# Side-chain requirements for a minibinder against a Chloroflexota DUF3224 protein

A protein surface built from β-strands offers a binder few deep pockets. When that surface also mixes nonpolar side chains with hydroxyl groups and many carboxylates, the binder must cover it while compensating the polar groups that lose contact with water. The target here, a DUF3224 domain-containing protein from a Chloroflexota bacterium, poses this problem to a 75-residue minibinder.

Target sequence: MTSTTWHASGEVIEREELLDGRCQVVLDGESDGSGDGAAGVVFAVSLVWLLGREGAIPLSEGYVTVADDAGELNASLDTGAVEASEETGAAAVRARFAVDAAEGELAGFSQLSGDAVGGARVTCDIEVGMESWSGELRLEEIE

Starting binder sequence: MKEPEEVLGVVARRLPSGEYNITVLIRRGEEVFTKTAKDVGKNLTAFLLGLSEQEPDRALNYFRFLLLLKDRRNQ

Computed backbone of the complex, before any changes:
Amino acid sequence: MTSTTWHASGEVIEREELLDGRCQVVLDGESDGSGDGAAGVVFAVSLVWLLGREGAIPLSEGYVTVADDAGELNASLDTGAVEASEETGAAAVRARFAVDAAEGELAGFSQLSGDAVGGARVTCDIEVGMESWSGELRLEEIE
Amino acid sequence: MKEPEEVLGVVARRLPSGEYNITVLIRRGEEVFTKTAKDVGKNLTAFLLGLSEQEPDRALNYFRFLLLLKDRRNQ
């Protein structure tokens, strides 16, 4: 199994209530190099969930972009949920995204033409506050 | 984010760099307009073109994310 783990943090650059009662947050951030992955990897994350519910709330939409100077990938939500953190009061997000496309060789990852079976995924375990977020993202290949 | 939108068409134009500009023709009520995501990688372009044929609503949502990200980072 091949995987890369980044510890990242950044800002909440958008927080919007949609017409159907869901909220959307958009995050932008960068890795700090404290995981086994390199510093300076940039991330964008978009998450959507229904407001007004208690407990763990399923994410209804999600997208992630991961990029370094060698490559980029884009992934979309497979499954995930949001829950208020008792320790911090921020939203705890745990999600898995299926990689839809990759360009170049992000963190040594390259999408093989015609031969990819099973693909790759990005998982996240992050805390989202009002203005900032931090946590862990992991890229892994599915065997 | 507003009234429901419907995809009427998607066009991808290859650039000299090998990347693509993707233009989506959108209907919102009686209004018809276009939006363009610039400099999209070839693999993501192929994915979005395929998705737009099979699941046009998902493709539109994906495209909106790309537009928002590129606008924020390219300001």

All structures and outcomes are computed rather than measured, so the effects described are plausible but unverified predictions. Each variant is made from the best design so far and compared with it, and every replacement is in the binder.

## The two contact helices

Initially, binder helix 1 lies against target Asn74 and the stretch from Asp100 to Glu103. Helix 2 crosses the strands bearing target Ile13, Val26, Ala44 and Tyr63.

Glu3Ile with Phe47Val gives a far worse predicted binder. Binder loop position 3 has no steady target contact with either side chain. In helix 1, Phe47 rests against target Asp100, which the shorter valine scarcely reaches. Binder Tyr62 also loses its packing against Asp100, and binder Leu44 its backbone hydrogen bond to target Glu103. Poorer coverage of this region is a plausible cause, although the two replacements are not separated. The starting design is retained.

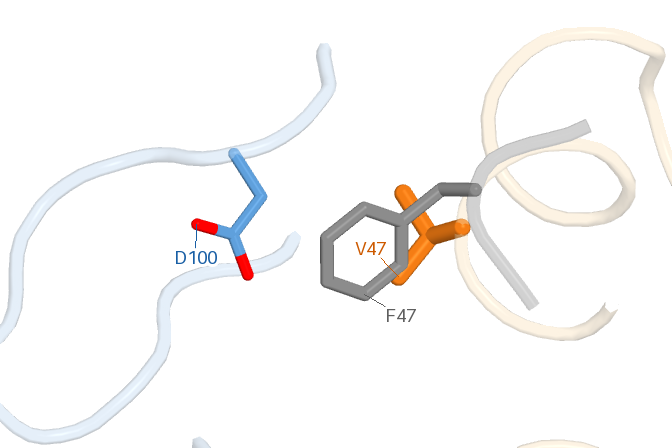
Phe47Val beside target Asp100, with the old binder laid onto the new pose, the old side chain in gray, the new one in orange and the target residue in blue. Throughout, dashed lines are the polar contacts of just the one model drawn; the description keeps to bonds found in a majority of the models.

The prediction for Leu69Phe places it about level with the starting design. Both side chains reach from helix 2 to target Ala44 and Thr65, so the larger ring finds no new partner. The replacement is not adopted.

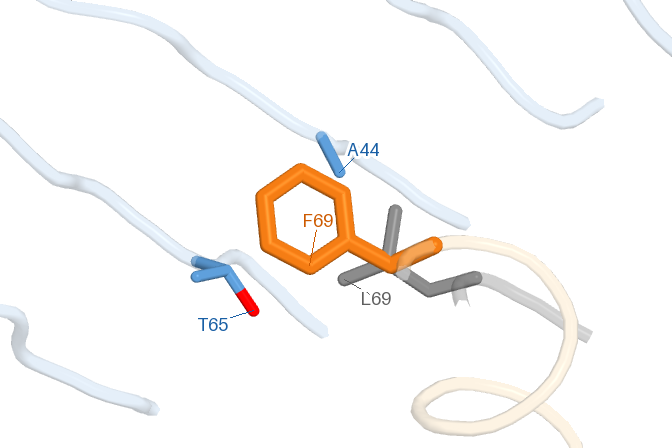
Leu69Phe with target Ala44 and Thr65.

Turning to Gly41Asn with Asn43His, the pair is predicted to hurt binding. Binder Asn43 hydrogen-bonds to the backbone of target Ala102 and, through its own backbone, to target Glu103. Histidine touches both residues, along with target Gly114 and Asp115, but makes neither bond, and the backbone bond from binder Leu44 also disappears. The added contact, including that of binder Asn41 with target Glu103, apparently fails to compensate, and the variant is set aside.

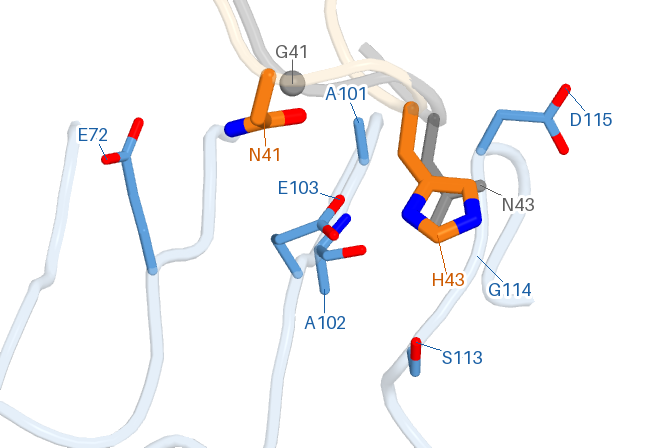
Asn43His and Gly41Asn among target residues including Ala102, Glu103, Gly114 and Asp115.

## The central strands and surrounding positions

Relative to the starting design, Ser52Phe with Phe65His is predicted to favor complex formation. Binder position 52 makes no steady target contact before or after. At position 65, phenylalanine covers target Ala44, Ser46 and Tyr63. Histidine preserves these contacts, reaches target Val45, and hydrogen-bonds to target Ser46 and Thr65. A flat ring with polar nitrogens seems suited to this hydroxyl-bearing patch, though Phe52 may also contribute. Both replacements are carried forward.

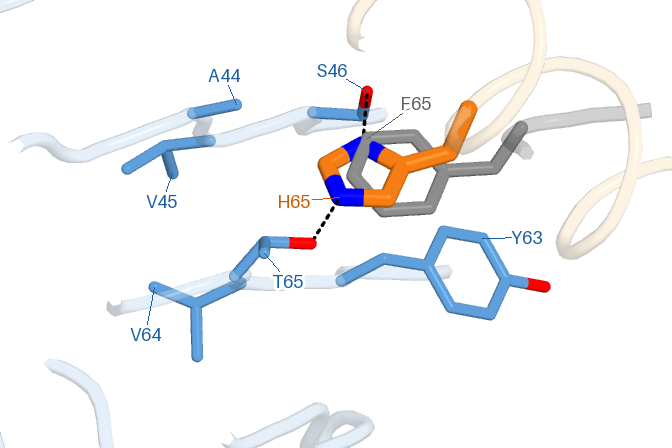
Phe65His over target Ala44 to Ser46 and Tyr63 to Thr65.

Consider Leu69Phe in this new background, where it improves predicted binding. The ring keeps the leucine's contacts with target Ala44 and Thr65 and now extends to target Val42. Because the same replacement is neutral in the starting design, its value appears to depend on context, perhaps on how binder His65 seats the helix one turn away. Phe69 is kept.

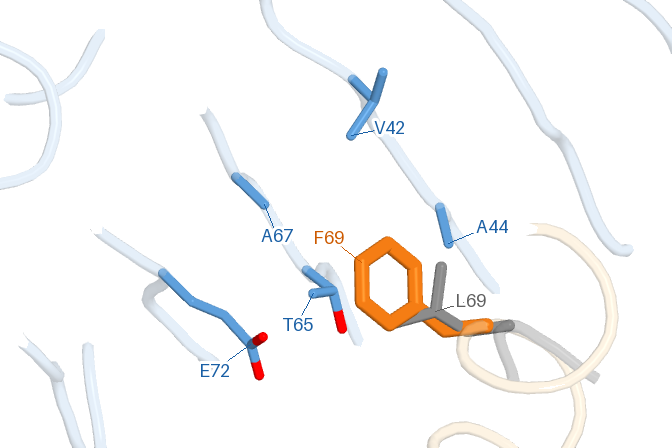
Leu69Phe with target Val42, Ala44, Thr65, Ala67 and Glu72.

Lys35Gln yields essentially no change in predicted binding. The position lies on the binder's third strand, where neither residue steadily engages the target. Lys35 stays.

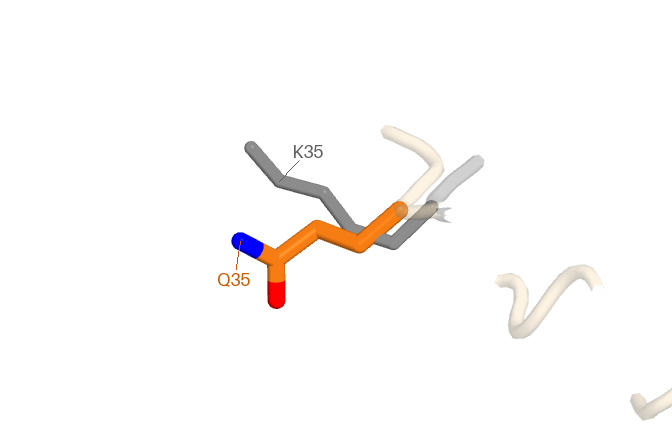
Lys35Gln, with no target residue close enough to be drawn.

The computed ranking of Asn43Lys with His65Asn places it far below the best design so far. Binder Lys43 forms a salt bridge with target Asp115 but gives up the hydrogen bond to the target Ala102 backbone. Binder Asn65 still bonds to target Ser46 and Thr65, yet no longer covers target Ala44, Val45 or Val64. Either loss could matter, and neither replacement is kept.

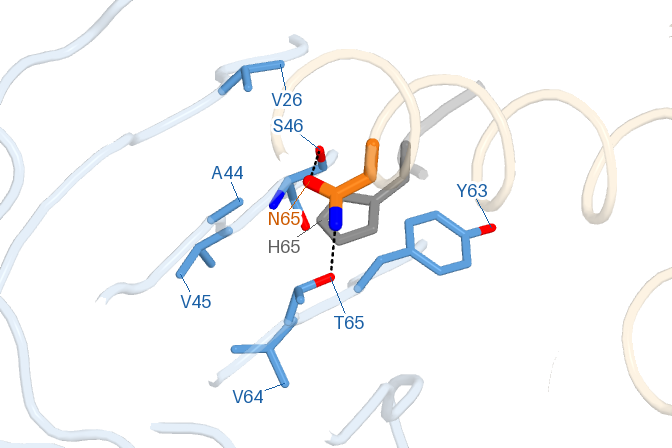
His65Asn, from the variant containing Asn43Lys, near target Ala44, Ser46, Tyr63 and Thr65.

As for Asn43Leu with His65Asn, this pair is predicted to hurt binding severely. Binder Leu43 touches target Glu103 and Gly114, but its side chain cannot hydrogen-bond to target Ala102. Binder Asn65 retains its hydrogen bonds and here reaches target Ala44, though not Val45 or Val64. The polar bonds at position 65 thus seem insufficient to sustain the interface, but its share of the decline cannot be separated from that of position 43. The variant is discarded.

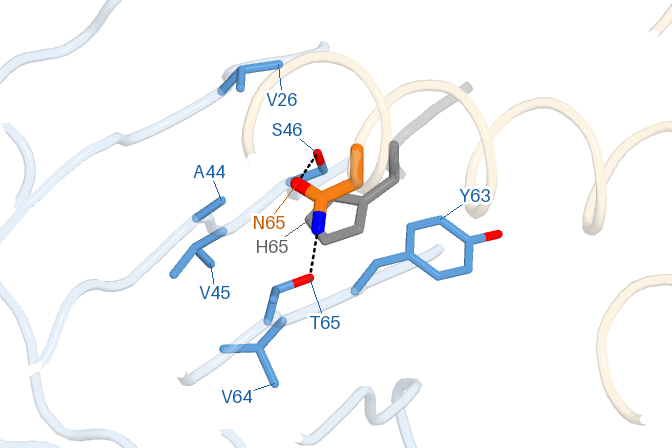
His65Asn, from the variant containing Asn43Leu, near target Ala44, Ser46, Tyr63 and Thr65.

Relative to the best design so far, His65Trp is expected to disfavor complex formation. Tryptophan covers most of the same patch but makes no hydrogen bond to target Ser46 or Thr65. Nearby, binder Tyr62 gains a backbone bond to target Tyr63 while losing its hold on target Asn74 and Ala75, suggesting that the bulky ring shifts the helix. His65 is retained, and its advantage probably lies in combining a compact ring with hydrogen bonding.

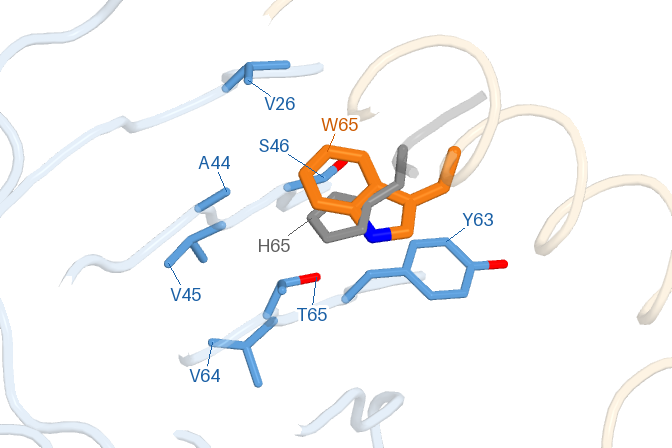
His65Trp with target residues including Ala44, Ser46, Tyr63 and Thr65.

## The amino terminus and the acidic rim

Consider Met1Pro with Leu67Lys, which together improve predicted binding. Proline lies against target Leu19 as methionine does, and binder position 67, in helix 2, has no steady target contact in either form. The gains appear elsewhere: binder Leu68 reaches target Ile13, and binder Lys70 forms a salt bridge with target Glu72. Added positive charge may suit this acidic target, but contacts at the replaced positions do not explain the result. Both replacements are carried forward.

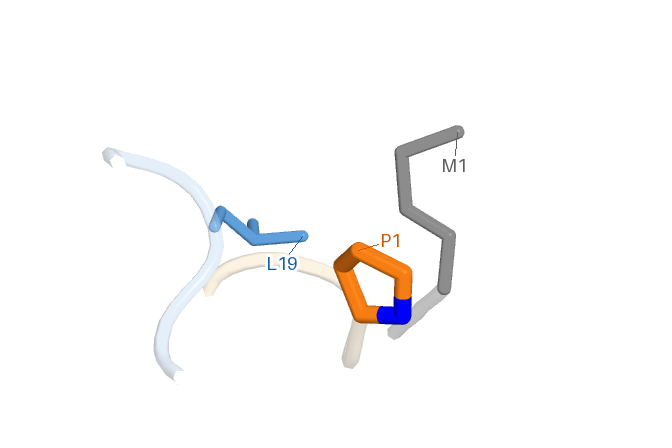
Met1Pro beside target Leu19, with the old binder laid onto the new pose.

Pro1Thr with Lys2Val produces no appreciable change in modelled binding. Binder Pro1 contacts target Leu19 and binder Lys2 pairs with target Glu16, whereas the new residues only graze them. These terminal contacts therefore seem to contribute little. The variant is not adopted.

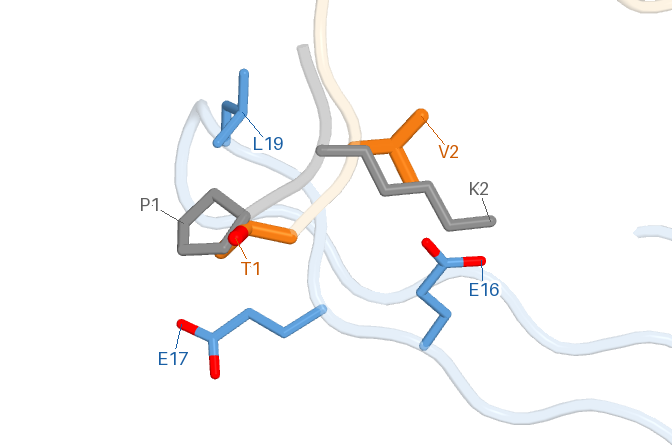
Pro1Thr and Lys2Val near target Glu16, Glu17 and Leu19.

The prediction for Phe47Asn with Lys70Arg places it below the best design so far. Arginine preserves the salt bridge to target Glu72, while asparagine, like valine earlier, loses most of the contact with target Asp100. Removal of the Phe47 ring is the likelier cause, although neither variant isolates it. Phe47 and Lys70 remain.

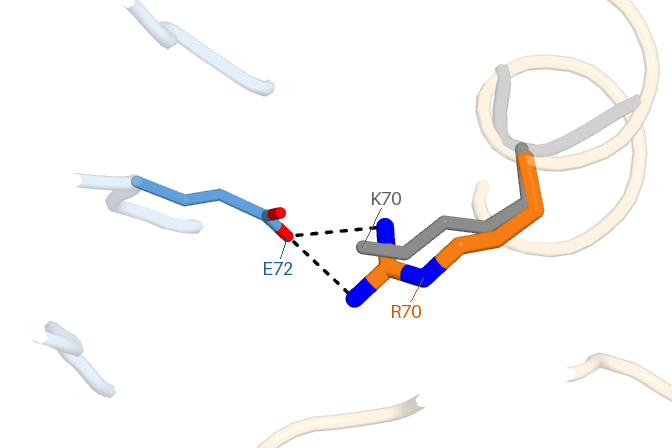
Lys70Arg beside target Glu72.

## The flanks of the central strands

Turning to Lys2Glu with Leu44Tyr, the pair is expected to weaken binding. Binder Glu2 loses the salt bridge to target Glu16. In helix 1, Tyr44 reproduces the leucine's contacts with target Asn74 and Ala101 and its backbone bond to target Glu103. Since the Lys2Val variant loses the same bridge without evident cost, the contacts alone do not explain the decline. Added negative charge or the bulk of tyrosine may be responsible, and neither replacement is kept.

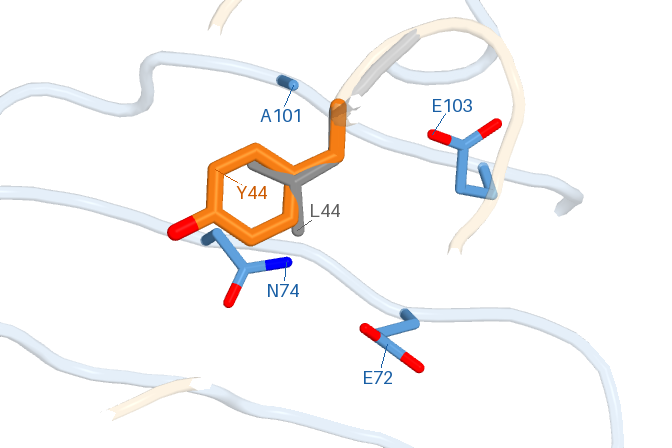
Leu44Tyr with target Glu72, Asn74, Ala101 and Glu103.

Relative to the best design so far, Leu44Val with Leu66Ile leaves predicted complex formation about the same. Binder Val44 maintains the contacts with target Asn74, Ala101 and Glu103, and binder Ile66 settles against Asn74, which Leu66 only brushes. These positions appear to tolerate modest aliphatic changes, but both leucines stay.

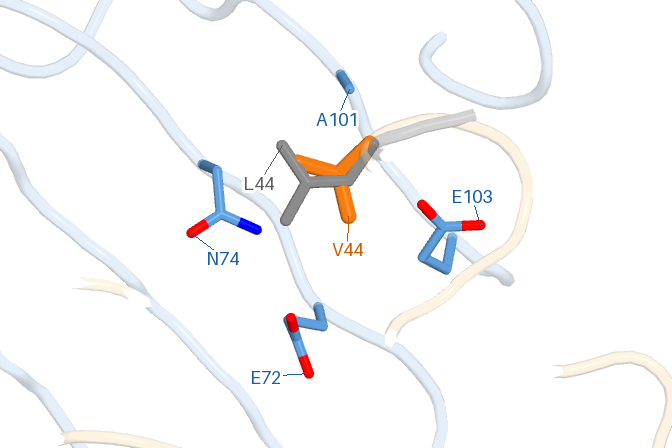
Leu44Val with target Glu72, Asn74, Ala101 and Glu103.

Consider Tyr62Asp with Leu68Arg, which together worsen predicted binding. Binder Tyr62 lies among target Tyr63, Asn74, Ser76 and Asp100, hydrogen-bonding to Asp100 and the Ala75 backbone. Aspartate keeps only the Tyr63 contact and brings a like charge close to Asp100. Binder Arg68 loses target Ile13 but gains a salt bridge to target Glu14 and a hydrogen bond to target Ser46. The losses at position 62 plausibly dominate, though the arginine is not tested alone. The variant is set aside.

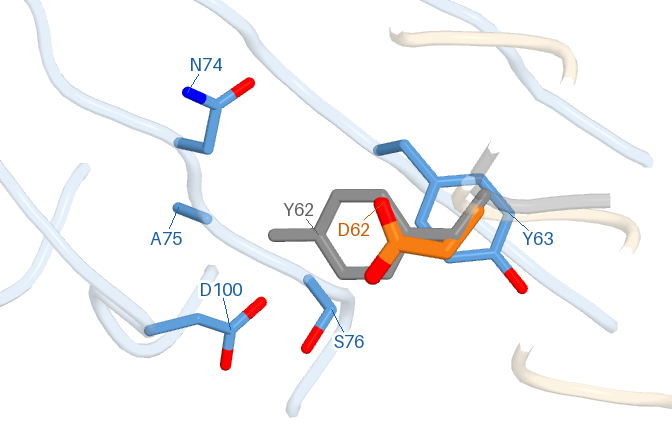
Tyr62Asp among target Tyr63, Asn74, Ala75, Ser76 and Asp100.

Leu68Met brings essentially no change in predicted binding. Methionine covers target Ile13 and Val26 as leucine does, consistent with a nonpolar patch that accepts either. Leu68 is retained.

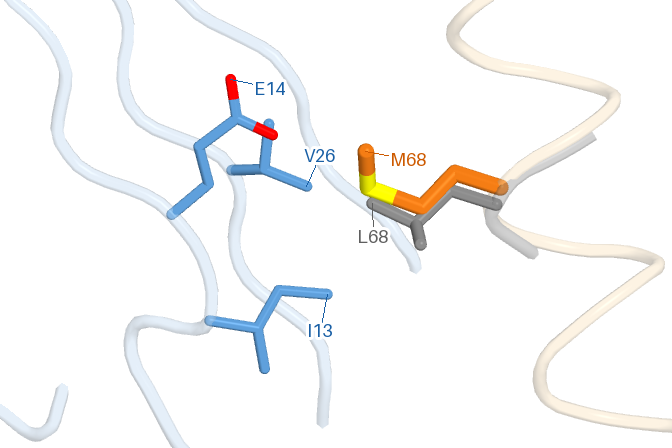
Leu68Met with target Ile13, Glu14 and Val26.

## The complete interface

The best design overall carries Met1Pro, Ser52Phe, Phe65His, Leu67Lys and Leu69Phe. It is predicted to bind far better than the starting design, and its interface is modelled with confidence.

Final binder sequence: PKEPEEVLGVVARRLPSGEYNITVLIRRGEEVFTKTAKDVGKNLTAFLLGLFEQEPDRALNYFRHLKLFKDRRNQ

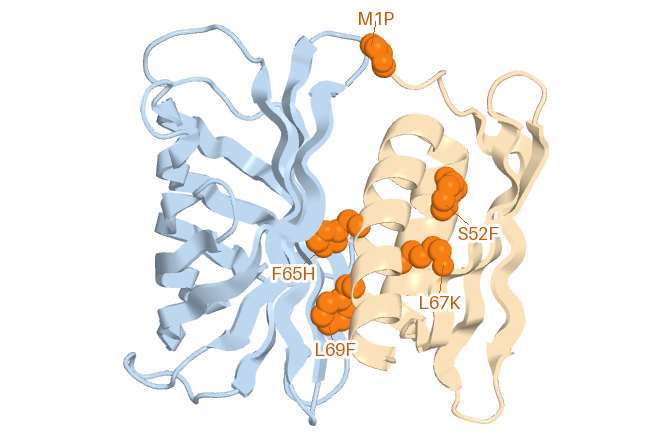
The final complex, with the target in pale blue, the binder in pale orange and the side chains that differ from the start as orange spheres.

The predictions favor an interface centered on binder helix 2. Position 65 is best served by histidine, which both covers the strands and hydrogen-bonds to target Ser46 and Thr65. With His65 and Phe52 present, phenylalanine at 69 is preferred over leucine and extends toward target Val42 and Ala67. Position 68 accepts leucine or methionine against target Ile13 and Val26.

Evidence from paired replacements also favors binder Tyr62 and Phe47 around target Asp100, binder Asn43 bonded to target Ala102 and Glu103, and an aliphatic residue at binder position 44. Basic residues complement the acidic rim, with binder Lys70 meeting target Glu72 and binder Arg72 meeting target Asp28, although the salt bridge from binder Lys2 appears dispensable.

The predictions disfavor tryptophan at binder position 65 and, less directly, asparagine there, small side chains at 47, replacement of Asn43, and new carboxylates near the target's own. Extra contacts at the edge do not appear to make up for lost ring packing and hydrogen bonds at these main positions.